Side-chain replacements in a minibinder against a Virgisporangium response regulatory protein

The target was a response regulatory domain-containing protein from Virgisporangium.

Target sequence: MTHPSILVVDDEPDLRTLMDRILKRRGYDVRTAAGVEEARAALDAYAEPPDLVITDISMPDGRGLDLAEEVHKRYAGEVDVIFVSGYNRDRAVAEGLIHADSNLLEKPFNPSQLAETVEAALRVH

Starting binder: PSSEASEDARGLAKLLLKHARREFAKKLEEAGDDPEKVAKVLEDFREHLMQILEFVKEELEEERNQ

Predicted starting complex, target first:
Amino acid sequence: MTHPSILVVDDEPDLRTLMDRILKRRGYDVRTAAGVEEARAALDAYAEPPDLVITDISMPDGRGLDLAEEVHKRYAGEVDVIFVSGYNRDRAVAEGLIHADSNLLEKPFNPSQLAETVEAALRVH
Amino acid sequence: PSSEASEDARGLAKLLLKHARREFAKKLEEAGDDPEKVAKVLEDFREHLMQILEFVKEELEEERNQ
Repeated sequence: MTHPSILVVDDEPDLRTLMDRILKRRGYDVRTAAGVEEARAALDAYAEPPDLVITDISMPDGRGLDLAEEVHKRYAGEVDVIFVSGYNRDRAVAEGLIHADSNLLEKPFNPSQLAETVEAALRVH
Repeated sequence: PSSEASEDARGLAKLLLKHARREFAKKLEEAGDDPEKVAKVLEDFREHLMQILEFVKEELEEERNQ
């Protein structure tokens, strides 16, 4: 039996560490990346696709939406993406940072909100 | 960057508080001088802090059982 694997992508170090700690305590296999380039390197290192990618909507070296498109292409749409945003859904959509039906976790979040969002995403698959 | 945090409940609490402080400071700035928006931000912050408290209490209980 394997634990679900999650890649967490966020350029803010403390938030990246926070998500890593919350999800590892829930039994997930977690890797982290500080931006788009590190995320690409991490994706290259997976022997099997991650079950889930969590990405900030905007990072200095790229957008979460563009990373999500790359994940979709790599894995034929079989890997879900959760976006993390300081914007609410309406604003994030209006800014072109997510699609209207994107899976969005608004900042700030507490541990149960993160865990529930992840569990819901993984349950659909 | 040197953002390491303890894996114990104390370290998680520090990270959670830092995350909340950063985000609520932004929301408060965005509210400007609108008293209804300011009140909403502060109430949301209070609610968020209570949720952090509950999480930390649960984590301290788990550490005692190890």

All structures and binding changes described here were predicted by computation, not observed in experiments.

1. L15K+L16I+E59M sent computed binding far below that of the starting binder, which remained the working design. Binder L15 had lain against target D14, T17 and L18, binder L16 against target L18 and P111, and binder E59 had formed a salt bridge with target R25. The mutant could not be placed reliably, so blaming the added charge or the missing bridge would be guesswork.

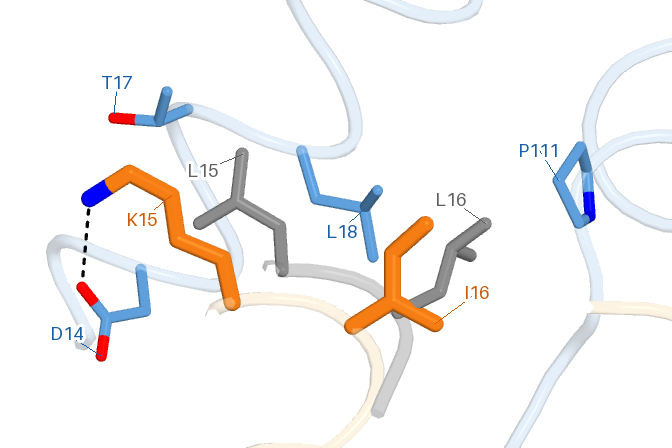
Binder L15K and L16I with target D14, T17, L18 and P111, showing old side chains in gray, new ones in orange and target residues in blue. These views use one predicted model apiece and draw its polar contacts as dashes; the description keeps to bonds found in a majority of the models.

2. With E7R+L16A+F24M, predicted affinity fell. On the binder's first helix, A16 still reached target L18 but no longer P111, M24 lost the phenylalanine's contact with target P108, and R7 found no lasting partner. Poorer coverage of the two prolines probably outweighed a new salt bridge from binder D8 to target R21.

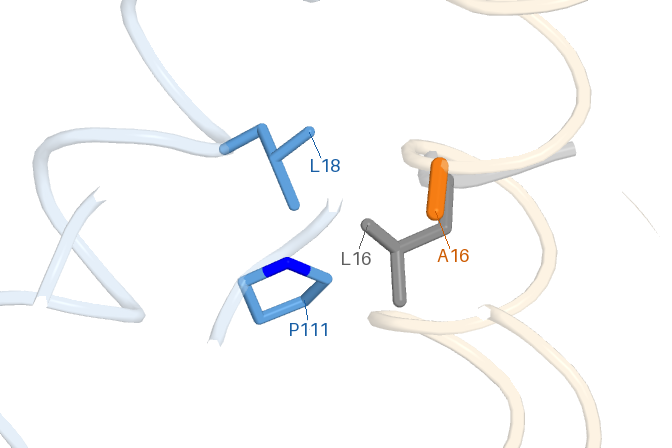
Binder L16A beside target L18 and P111.

3. The predicted effect of H19D+K27T was strongly negative. Binder H19 had nestled among target L15, L18, K107 and P108 and hydrogen-bonded to the F109 backbone, whereas binder K27 was peripheral. No dependable complex emerged, but burying a carboxylate in that largely nonpolar site was a plausible cost.

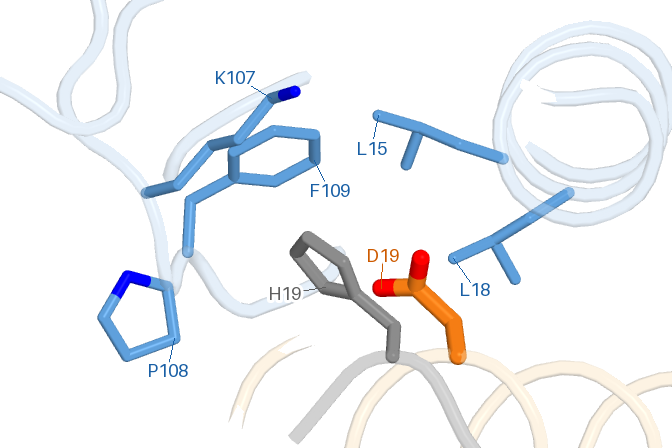
Binder H19D among target L15, L18, K107, P108 and F109.

4. L16F+E23I+E30Q was expected to hurt badly. Binder L16 had rested on target L18 and P111, binder E23 on target K107 and P108, and binder E30 had grazed target R91. Phenylalanine may have been too bulky, or isoleucine a poor neighbour for the lysine, but the mutant's placement was too uncertain to tell.

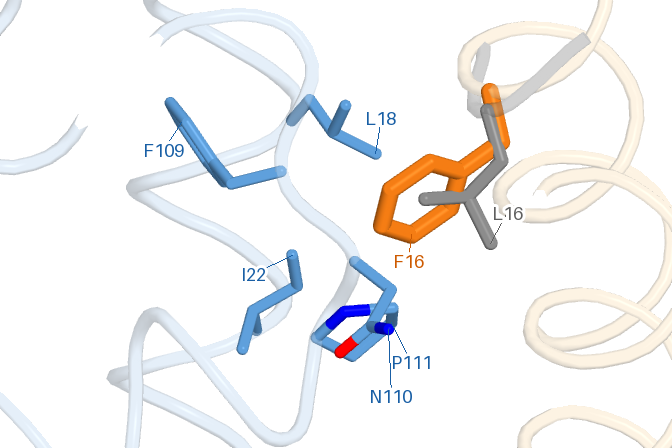
Binder L16F with target L18, I22, F109, N110 and P111.

5. Computed binding went up with D8E+A9I, which became the working design. Binder D8 had lacked a regular partner, while E8, longer by one methylene, formed a salt bridge with target R25. Neither alanine nor isoleucine at binder position 9 made steady contact, so the added reach seemed the likelier explanation, although the replacements were not tested separately.

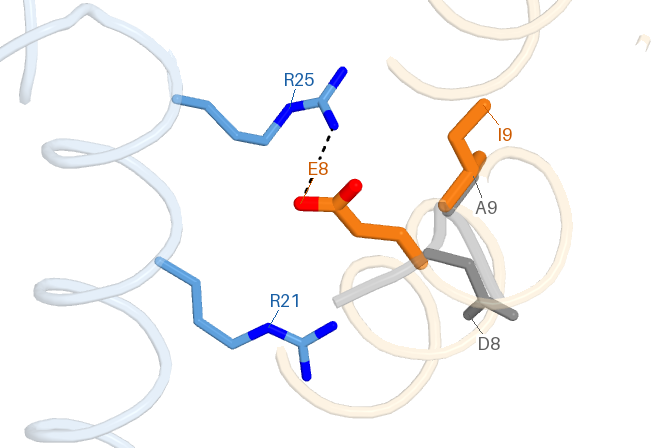
Binder D8E and A9I near target R21 and R25.

6. The modelled interface deteriorated with E8F+Q51A+E59N. Both salt bridges to target R25 disappeared, leaving binder F8 leaning on it and N59 hydrogen-bonded to it. Binder A51 could not keep the glutamine's hydrogen bond to target N110. Gains elsewhere, including a bridge from binder E30 to target R91, apparently did not compensate.

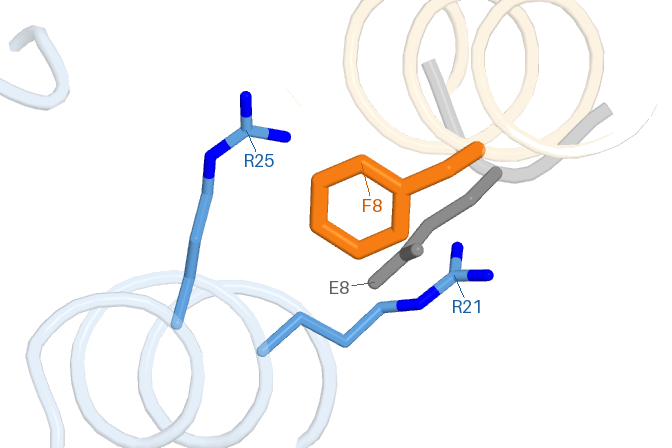
Binder E8F beside target R21 and R25.

7. Predicted affinity fell steeply for E8N+G11A+E23T. Binder N8 lost the bridge to target R25, but A11 skimmed target R21 as glycine had, and binder T23 still met target K107 and P108. Removing two acids near basic target residues may have mattered, as may threonine's weak helix preference. The contacts alone did not explain so large a drop.

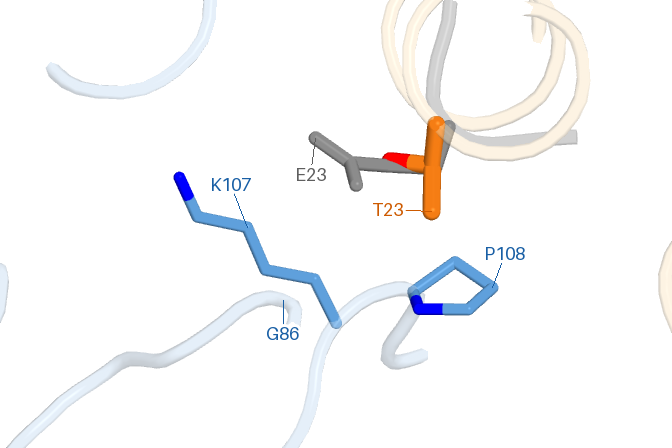
Binder E23T with target G86, K107 and P108.

8. H19L+H48Y had a negative predicted effect. Binder L19 touched target D14, L15 and L18 but gave up K107, P108 and the hydrogen bond to the F109 backbone. On the second helix, binder Y48 made its own bond to that backbone, while binder R22 stopped resting against target E12. Leucine seemed unable to span the target's helix and loop as the histidine ring had.

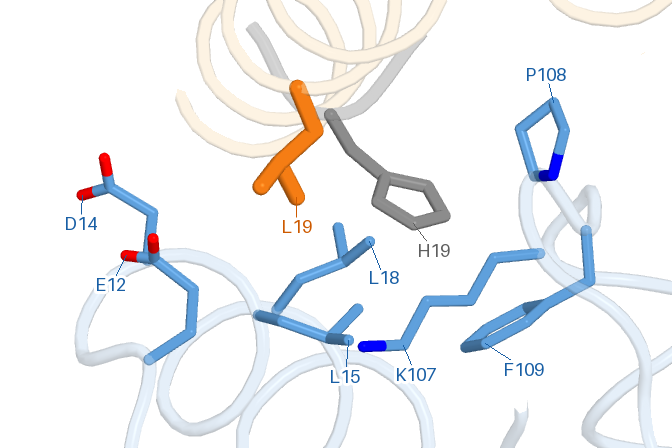
Binder H19L among target E12, D14, L15, L18, K107, P108 and F109.

9. Computed binding went down sharply with E8Q+L15V+E23R. The binder shifted: Q8 lost the bridge to target R25, the shorter V15 no longer reached target R21, and R23 traded target K107 for F109. Binder L16 also left target P111. Repulsion between the new arginine and target K107 could have contributed to the movement.

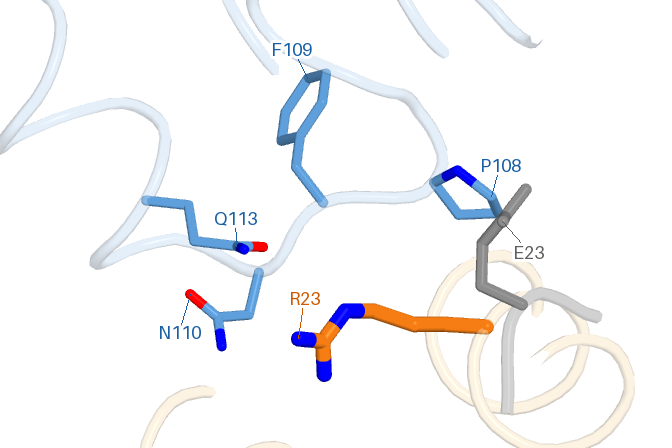
Binder E23R with target P108, F109, N110 and Q113, the old binder superimposed on the new pose.

10. L12I+H48Y improved the modelled interface, and both replacements were carried forward. Binder I12 lay against target R21, as leucine had. Binder Y48 kept the histidine's contacts with target P108, F109 and N110 and added a hydrogen bond to the F109 backbone. That bond was a plausible source of the gain, which would also point to H19L as the liability in mutant 8.

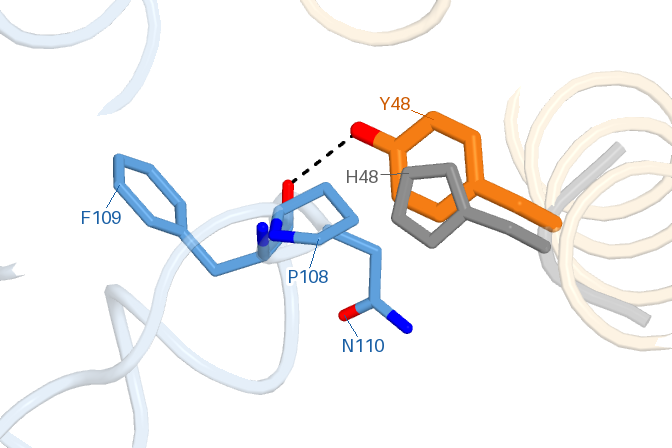
Binder H48Y alongside target P108, F109 and N110.

11. For I9Q+E23D, the predicted effect was heavily negative. Binder I9 had only brushed target R25, whereas binder E23 had lain along target K107 and P108, despite the nearby like charge of target E12. Aspartate keeps the charge but is shorter and less suited to a helix, a tentative explanation because no trustworthy arrangement was found.

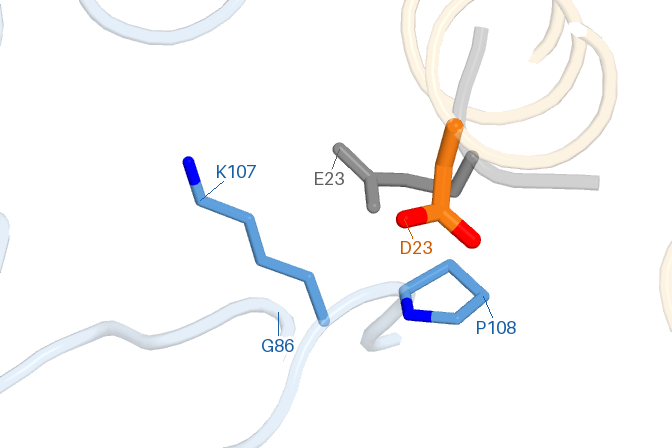
Binder E23D near target G86, K107 and P108.

12. E30W+Q51S left predicted affinity about level and was not adopted. Binder W30 lost the glutamate's faint contact with target R91, and binder S51 touched target N110 without hydrogen-bonding to it. That bond therefore looked dispensable, at least in this combination.

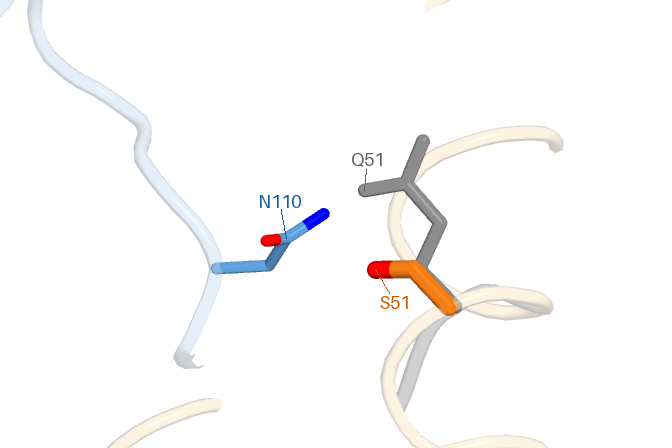
Binder Q51S next to target N110.

13. Predicted affinity rose with H19F+F45M+L53K, making it the working design. Binder F19 retained contact with target L15, L18, K107, P108 and F109, though without the histidine's backbone hydrogen bond. A nonpolar ring probably suited this site while preserving the span that leucine had lacked. Binder positions 45 and 53 made no sustained target contact before or after, but could have contributed indirectly.

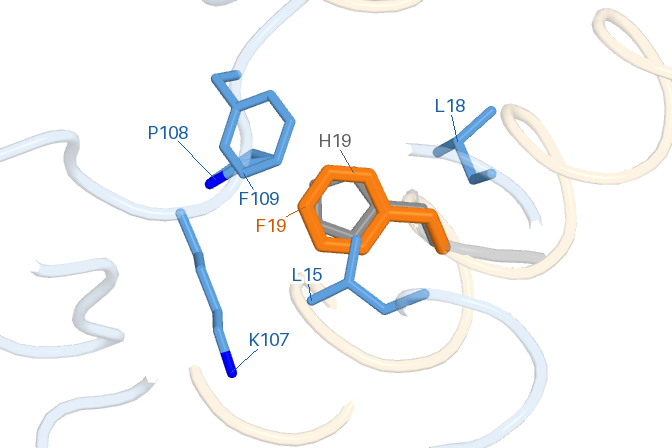
Binder H19F among target L15, L18, K107, P108 and F109.

14. S3E+G11E was expected neither to help nor to hurt, so the working design stood. Binder position 3, in the opening loop, still had no stable partner, and E11 merely grazed target R21, while binder L15 lost its contact with that arginine. Simply placing an acid near a base did not produce a salt bridge.

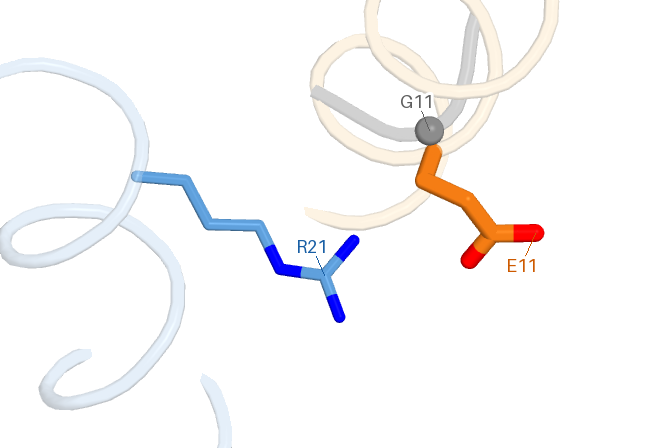
Binder G11E near target R21.

15. With E8F+K18S+Q51K, the modelled interface deteriorated greatly. Binder E8 by now only brushed target R21, and F8 lay against both R21 and R25, so a broken bridge was not the explanation. Binder S18 stayed marginal at target D14, and binder K51 lost the hydrogen bond to target N110. Since serine had been tolerated at position 51, lysine's charge or length may have mattered, but the cause remained unclear.

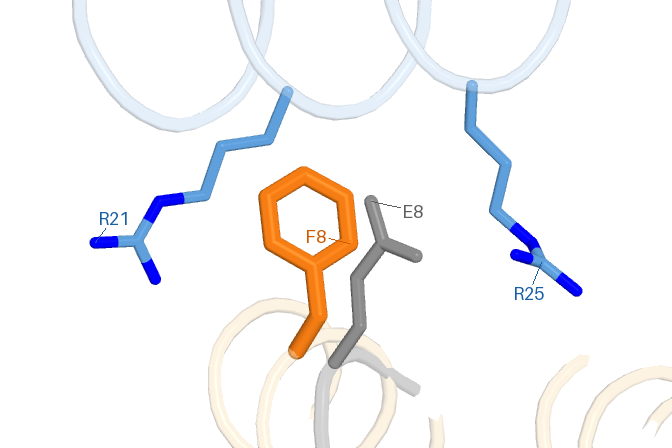
Binder E8F with target R21 and R25.

16. A5I+K18H+E59Q brought computed binding down. Binder I5 stayed at the fringe of target R25, and binder H18 gained close contact and a hydrogen bond with target D14. Binder Q59, however, reduced the salt bridge with target R25 to a hydrogen bond, and losing that charge pairing possibly outweighed the gain.

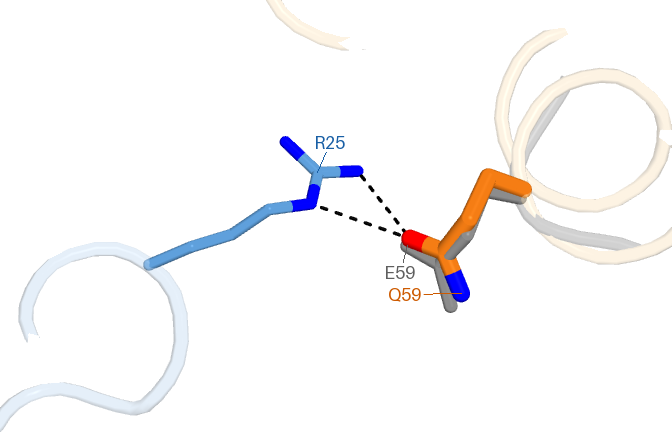
Binder E59Q beside target R25.

The best design was mutant 13, carrying D8E+A9I+L12I+H19F+F45M+H48Y+L53K. Its interface was modelled with confidence, and its predicted binding was far better than the starting binder's.

Final sequence: PSSEASEEIRGIAKLLLKFARREFAKKLEEAGDDPEKVAKVLEDMREYLMQIKEFVKEELEEERNQ

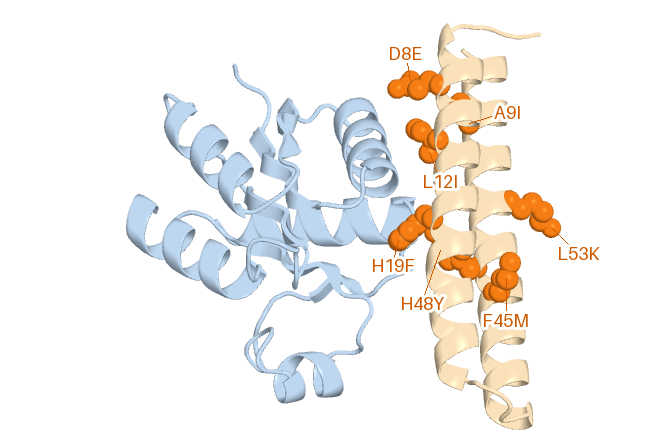
The whole final complex, with the target pale blue, the binder pale orange and side chains that differ from the start as orange spheres.

The predictions favored a nonpolar core covering target L15, L18 and the stretch from K107 to P111, although combined replacements made each preference an inference. On the binder, that meant leucines at 15 and 16, phenylalanines at 19, 24 and 55, and a tyrosine at 48 bonding to the target F109 backbone. Around this core, they favored binder E23 against target K107 and P108, binder R22 paired with target E12, and binder E59 and E63 paired with target R25. Binder I9 and I12 rested on target R25 and R21, respectively, and glutamate remained the preferred residue at binder position 8. The binder changes to avoid, all from mutants with lower predicted affinity, were replacing L15, L16 or E23, putting aspartate or leucine at 19, neutralizing 8 or 59, and placing lysine at 51.